The target is an HU family DNA-binding protein from Streptomyces.

Target sequence: MTTHVQPKTDLNKGELADALAAELGISRRQARLAVEGVFDLIARAVSAGHTVTISNFGSWRPEEKPARAARNPFTGERVQVPARGGMRWRTSPRLREHLRDGTAATIRKHPKGTLRAGGDVA

Starting antibody Fv, with heavy (HC) and light (LC) chains each numbered sequentially: VH: QVQLQQSGAELVKPGASVKLSCKASGYTFTSYFIHWVKQRPGQGLEWIGEIIPKFDAANYNQIFEGKATLTVDKSSTTAYLQLSSLTSEDSAVYYCARPYDEDYFFAYWGQGTSVTVSS VL: DIVMTQSPSSLTVTAGEKVTMTCKSSQSLLFPQLGENELTWYQQIPGQPPKLLIYWASKRHSGVPDRFTGSGSGTDFTLTISSVQAEDLAVYYCQNSLQQPLTFGVGTKLELK

Folding the sequences together gives this model.
Amino acid sequence: MTTHVQPKTDLNKGELADALAAELGISRRQARLAVEGVFDLIARAVSAGHTVTISNFGSWRPEEKPARAARNPFTGERVQVPARGGMRWRTSPRLREHLRDGTAATIRKHPKGTLRAGGDVA
Amino acid sequence: QVQLQQSGAELVKPGASVKLSCKASGYTFTSYFIHWVKQRPGQGLEWIGEIIPKFDAANYNQIFEGKATLTVDKSSTTAYLQLSSLTSEDSAVYYCARPYDEDYFFAYWGQGTSVTVSS
Amino acid sequence: DIVMTQSPSSLTVTAGEKVTMTCKSSQSLLFPQLGENELTWYQQIPGQPPKLLIYWASKRHSGVPDRFTGSGSGTDFTLTISSVQAEDLAVYYCQNSLQQPLTFGVGTKLELK
Repeated sequence: MTTHVQPKTDLNKGELADALAAELGISRRQARLAVEGVFDLIARAVSAGHTVTISNFGSWRPEEKPARAARNPFTGERVQVPARGGMRWRTSPRLREHLRDGTAATIRKHPKGTLRAGGDVA
Repeated sequence: QVQLQQSGAELVKPGASVKLSCKASGYTFTSYFIHWVKQRPGQGLEWIGEIIPKFDAANYNQIFEGKATLTVDKSSTTAYLQLSSLTSEDSAVYYCARPYDEDYFFAYWGQGTSVTVSS
Repeated sequence: DIVMTQSPSSLTVTAGEKVTMTCKSSQSLLFPQLGENELTWYQQIPGQPPKLLIYWASKRHSGVPDRFTGSGSGTDFTLTISSVQAEDLAVYYCQNSLQQPLTFGVGTKLELK
């Protein structure tokens, strides 16, 4: 299967999954489960305080917003806004170059999908 | 009412091309993939491929690459199967079909279009 | 490609009899993430398009009489008709619904006599 999808509009999750289904020749349900699974894992990892990095694409990392003092706009009383969790995205330098230049990018490192030398034995 | 209405029977000569149509109605056309299936007499069913109307993209069974071309016209909610360089092996009934939902089992079928290639 | 093998090629039975036909796939049709066997059965009456009977190996499509029962898992699947009726005269096809290319068995022809 050599289908290549050229998105021409904004994509929501379902449409991204449909594009993946088309490119891989898998069912739409399989593609949706894969897309959901990838982002569920990213969310869980970042919620647990870990960074997720995709080479040639970017990273998601946890970010804390600190506690701060503020005033109630109706009463004028000082209140504490508690610290809260956040998530920060950073685009990789490689992808940033492609976006600047308007050139096609790929995040694939092994185009044939072969196992790395020294990986699992049979 | 989901309906897939196919074009009429075709009698064609070897070496020619033919374009079959499948008019869809009763649902949002871009929300579902359309599949095509070939049935030769006594040979059972062969999957030709699928077309993804939203992206105007197609996947083919390898044995039909170069033979079949799948297209859509979103404004008329019609899918097309073009068969090129016809031979007697292409004489068959051709069905369009739509999955129930996001799966690979087909709840909705067109009535079929018979193609006869005769010398 | 997943090869689908159906047997027998034909069955001749009298009305009211129980029939069983089989479908074997060359690879497991189990989708492990959901625990579903992606095997589909169709009925095709002569002169008509195929009609969906069973999906996910054992689930009857809406409107299919309960005399039709699908069973099996992995690579071995069975379609059973508990009491054959005259309108069941057809060819029955199984289909790999797991992965492309989608592939079909050659069919089992059911005849009444």

All structures and binding effects here are computational predictions, not experimental measurements.

## Mutant 1: HC positions 52 and 54

For HC I52→L/K54→R, the predicted strength of binding grows. In CDR-H2, L52 rests against target D18, whereas the isoleucine lay against target A22, and R54 keeps the lysine's salt bridge to target E15. HC F33 picks up the A22 contact, and a backbone hydrogen bond to target R28 passes from HC S31 to HC D101. Neither mutation can be credited alone, and both enter the baseline.

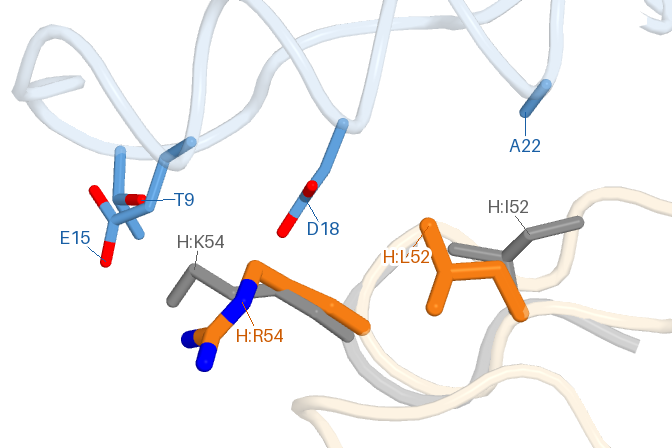
HC I52→L/K54→R near target E15, D18 and A22, with old side chains gray, new ones orange and target residues blue. Here and below, any dashes link polar atoms that lie close in one sampled model; only those that persist from model to model count as bonds in the text.

## Mutant 2: LC position 31

The LC F31→V mutant looks like a far worse binder than the baseline in the prediction. The CDR-L1 phenylalanine lies against Q30 and L33 on a target helix, and with valine the antibody cannot be placed reliably. The short, branched side chain probably cannot cover the surface that the ring does.

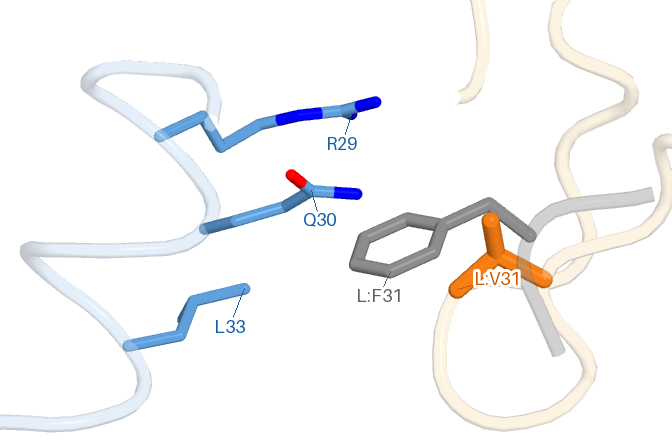
LC F31→V beside target R29, Q30 and L33.

## Mutant 3: HC position 101

Carrying HC D101→E, the binder forms a predicted interaction that roughly matches the baseline's. The CDR-H3 aspartate has a backbone hydrogen bond to target R28, while glutamate only grazes that residue. The bond appears dispensable, but with no clear gain, D101 stays.

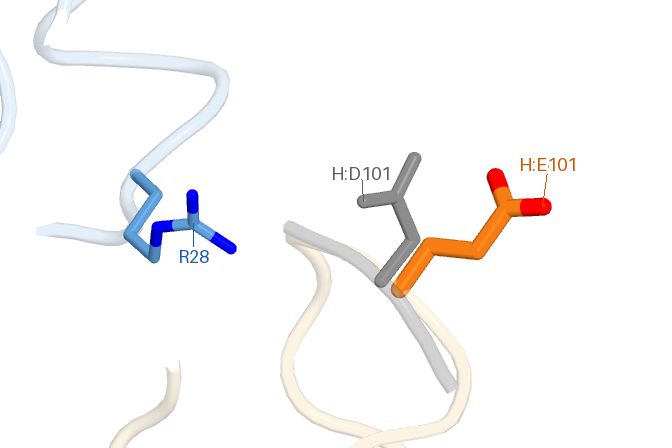
HC D101→E beside target R28.

## Mutant 4: HC position 104

For HC Y104→S, computed binding strength holds about steady. The CDR-H3 tyrosine lies along target loop residues I26 and S27 and hydrogen bonds to their backbone, whereas serine just brushes S27. The contacts do not explain why this loss costs so little. The baseline keeps Y104.

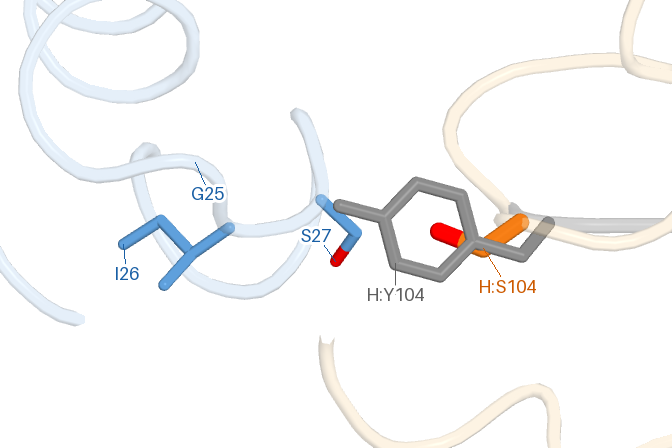
HC Y104→S beside target G25, I26 and S27.

## Mutant 5: HC position 105

The HC F105→M mutant is predicted to be a better binder than the baseline. Neither side chain at this CDR-H3 position makes lasting contact with the target, so the contacts offer no explanation. Flexible methionine may help the loop settle. M105 joins the baseline.

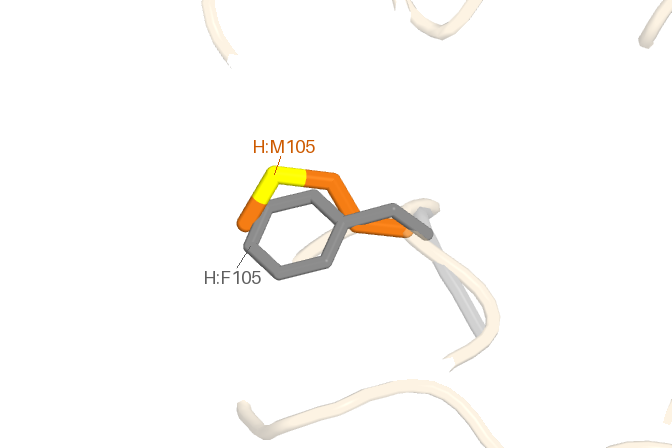
HC F105→M, with no target residue near enough to draw.

## Mutant 6: HC position 104 and LC position 31

With HC Y104→N/LC F31→L, the modelled interaction is far weaker than the baseline's. The tyrosine held target I26 and S27, and the phenylalanine covered target Q30 and L33, but the mutant has no dependable binding arrangement. The earlier single mutants make the loss of LC F31 the likelier cause, though this pair does not isolate it. Neither mutation is kept.

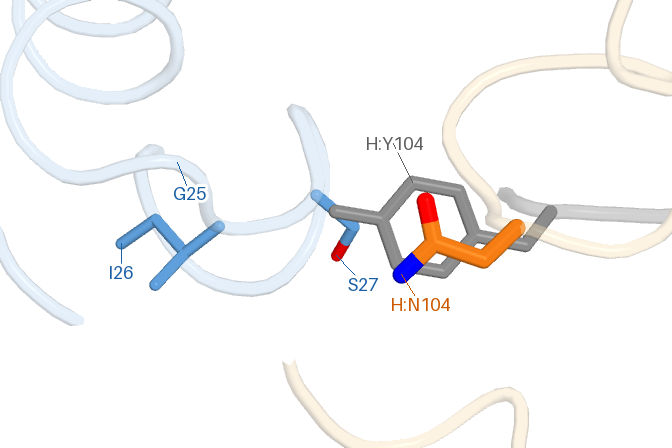
HC Y104→N beside target G25, I26 and S27.

## Mutant 7: HC positions 55 and 103

For HC F55→W/D103→E, predicted binding strength shrinks sharply. In CDR-H2, tryptophan retains the phenylalanine's contacts with target V5, L11 and A19, adds P7 and loses D18. In CDR-H3, E103 forms a salt bridge with target R29, which the aspartate scarcely reached. HC A58 and N59 gain hydrogen bonds to target T3, while HC D101 loses its bond to target R28.

The new contacts look favorable and do not account for the drop. The bulkier ring or the longer acid may strain the fit, and both are left out.

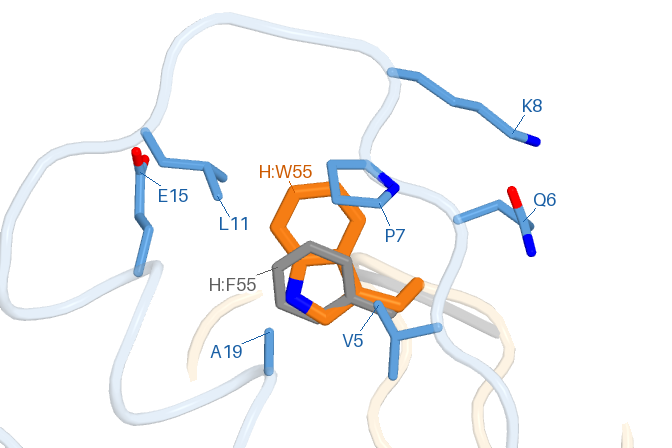
HC F55→W among target V5, P7, L11, E15 and A19.

## Mutant 8: HC position 33

As modelled, HC F33→Y looks like a much worse binder than the baseline. The CDR-H1 phenylalanine sits against target A21, A22 and R28, and tyrosine yields no trustworthy complex. The only addition is a hydroxyl, which may lack room or a hydrogen-bonding partner beside the alanines. F33 stays.

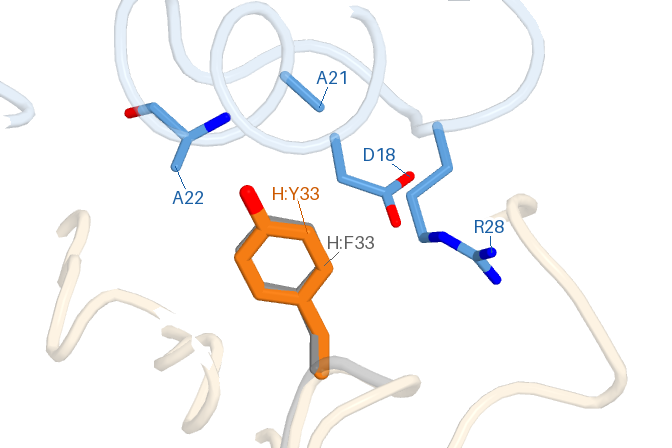
HC F33→Y, overlaid on the earlier design's pose, with target D18, A21, A22 and R28.

## Mutant 9: HC position 101

Carrying HC D101→G, the binder is expected to hold the target about as well as the baseline does. Glycine keeps the backbone hydrogen bond to target R28 but gives up the salt bridge that aspartate makes in this baseline. Target R29 meanwhile switches its salt bridge from LC E38 to HC D103. Together with mutant 3, this suggests that the side chain at HC 101 matters little. The baseline is unchanged.

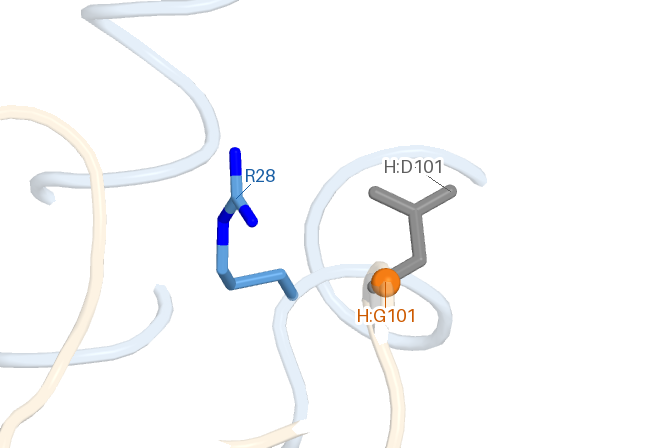
HC D101→G beside target R28.

## Mutant 10: HC position 102 and LC position 31

For HC E102→D/LC F31→L, the computed strength of binding falls. The shorter CDR-H3 acid keeps its backbone hydrogen bond with target R29 and its salt bridge to target R32, but no longer lies closely against R32. Leucine touches target Q30 and loses L33. New contacts appear between HC E65 and target M1, and between LC W56 and target R29. Thinner coverage of the helix by either mutation could explain the decline, and neither is kept.

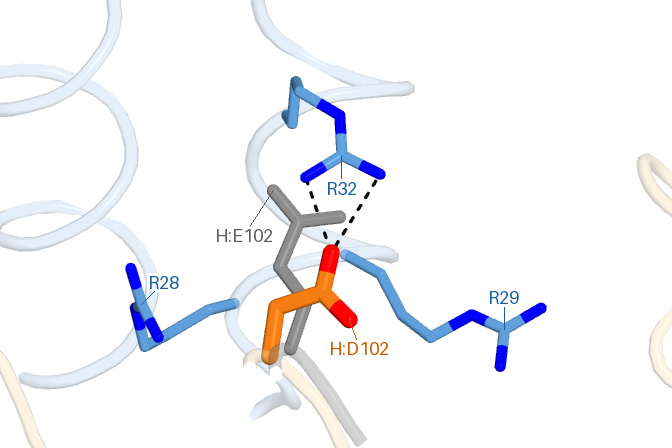
HC E102→D beside target R28, R29 and R32.

## Mutant 11: HC position 50

The HC E50→M mutant is predicted to be a far poorer binder than the baseline. This CDR-H2 glutamate only skims target G25, yet methionine leaves the antibody without a convincing placement. So faint a contact does not explain the result, and the glutamate may instead support the surrounding loops. E50 stays.

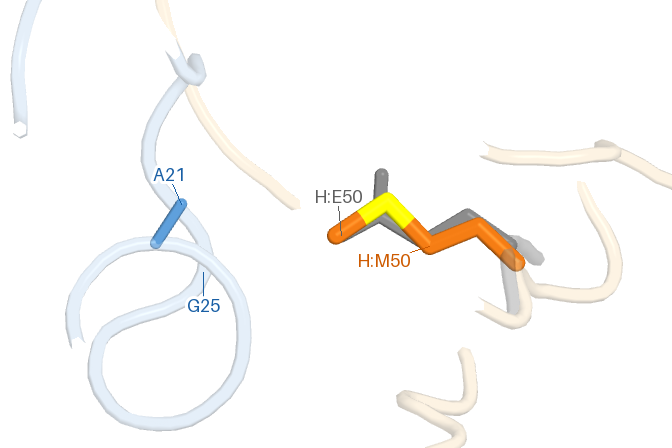
HC E50→M near target A21 and G25.

## Mutant 12: LC positions 34 and 38

With LC L34→I/E38→Q, the binder forms a stronger predicted interaction than the baseline does. In CDR-L1, isoleucine preserves the leucine's contact with target R29, while glutamine gives up the salt bridge to it and has no persistent target contact. HC E102 and D103 now both form salt bridges with R29, and HC D101 loses its backbone bond to target R28. Pairing R29 with the CDR-H3 acids may suit the complex better, though the two mutations' effects cannot be separated. Both enter the baseline.

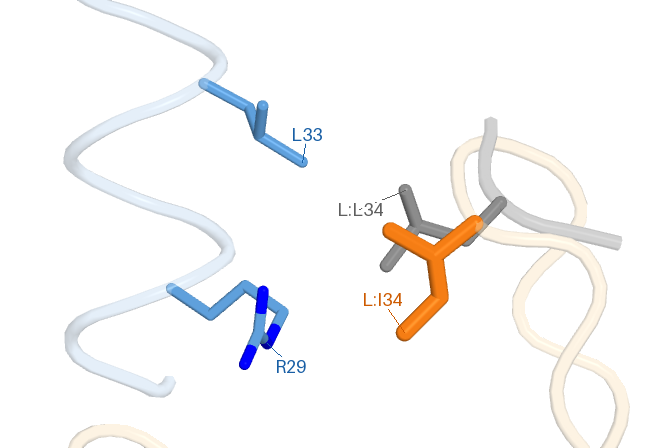
LC L34→I beside target R29 and L33.

## Mutant 13: HC position 55 and LC position 31

For HC F55→K/LC F31→Y, expected binding strength drops steeply. HC F55 covered target V5, P7, L11, D18 and A19, and LC F31 met target R29, Q30 and L33. The mutant gives no reliable complex to compare. Lysine brings a charge to a largely nonpolar patch and tyrosine adds a hydroxyl near the helix, so either could be responsible. Both phenylalanines stay.

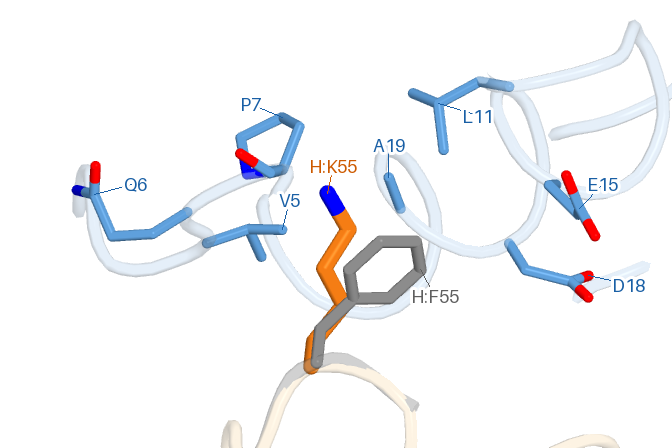
HC F55→K, overlaid on the earlier design's pose, with target V5, P7, L11, D18 and A19.

## Mutant 14: position 32 of both chains

The HC Y32→H/LC P32→I mutant looks neither better nor worse than the baseline in predicted binding. In CDR-H1, histidine has only the same glancing contact with target R28 as tyrosine. In CDR-L1, neither proline nor isoleucine engages the target consistently. Both positions seem peripheral, and neither mutation is carried forward.

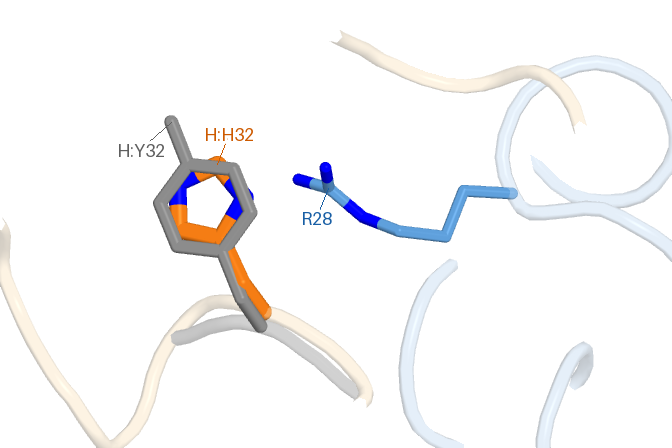
HC Y32→H near target R28.

## The resulting design

The best design is mutant 12, which carries HC I52→L/K54→R/F105→M and LC L34→I/E38→Q. It is predicted to bind far better than the starting antibody, with moderate confidence in the modelled interface.

Final sequence: VH: QVQLQQSGAELVKPGASVKLSCKASGYTFTSYFIHWVKQRPGQGLEWIGEILPRFDAANYNQIFEGKATLTVDKSSTTAYLQLSSLTSEDSAVYYCARPYDEDYMFAYWGQGTSVTVSS VL: DIVMTQSPSSLTVTAGEKVTMTCKSSQSLLFPQIGENQLTWYQQIPGQPPKLLIYWASKRHSGVPDRFTGSGSGTDFTLTISSVQAEDLAVYYCQNSLQQPLTFGVGTKLELK

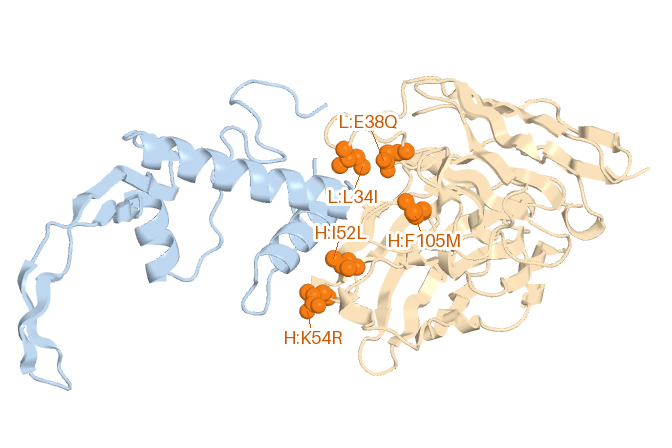
The whole final complex, with the target pale blue, the binder pale orange and side chains that differ from the start as orange spheres.

## What the target wants from a binder

The predictions favor phenylalanine at three positions: HC 33 against target A21, A22 and R28, HC 55 on the nonpolar patch around target V5, L11 and A19, and LC 31 over target Q30 and L33. Every mutant replacing one of these rings fares worse, although only HC F33→Y and LC F31→V are tested alone.

Around the rings, the favored design matches the target's charges. HC R54 pairs with target E15, HC E102 with target R29 and R32, and HC D103 with target R29. Aliphatic HC L52 and LC I34 and neutral LC Q38 are each supported only as half of a pair, while HC M105 helps on its own without lasting target contact.

HC 32, 101 and 104 and LC 32 tolerate at least some substitutions. The predictions argue against shrinking, enlarging or adding polarity to the three rings, and against replacing HC E50 with a nonpolar residue such as methionine. Extra contacts alone are a poor guide to predicted affinity.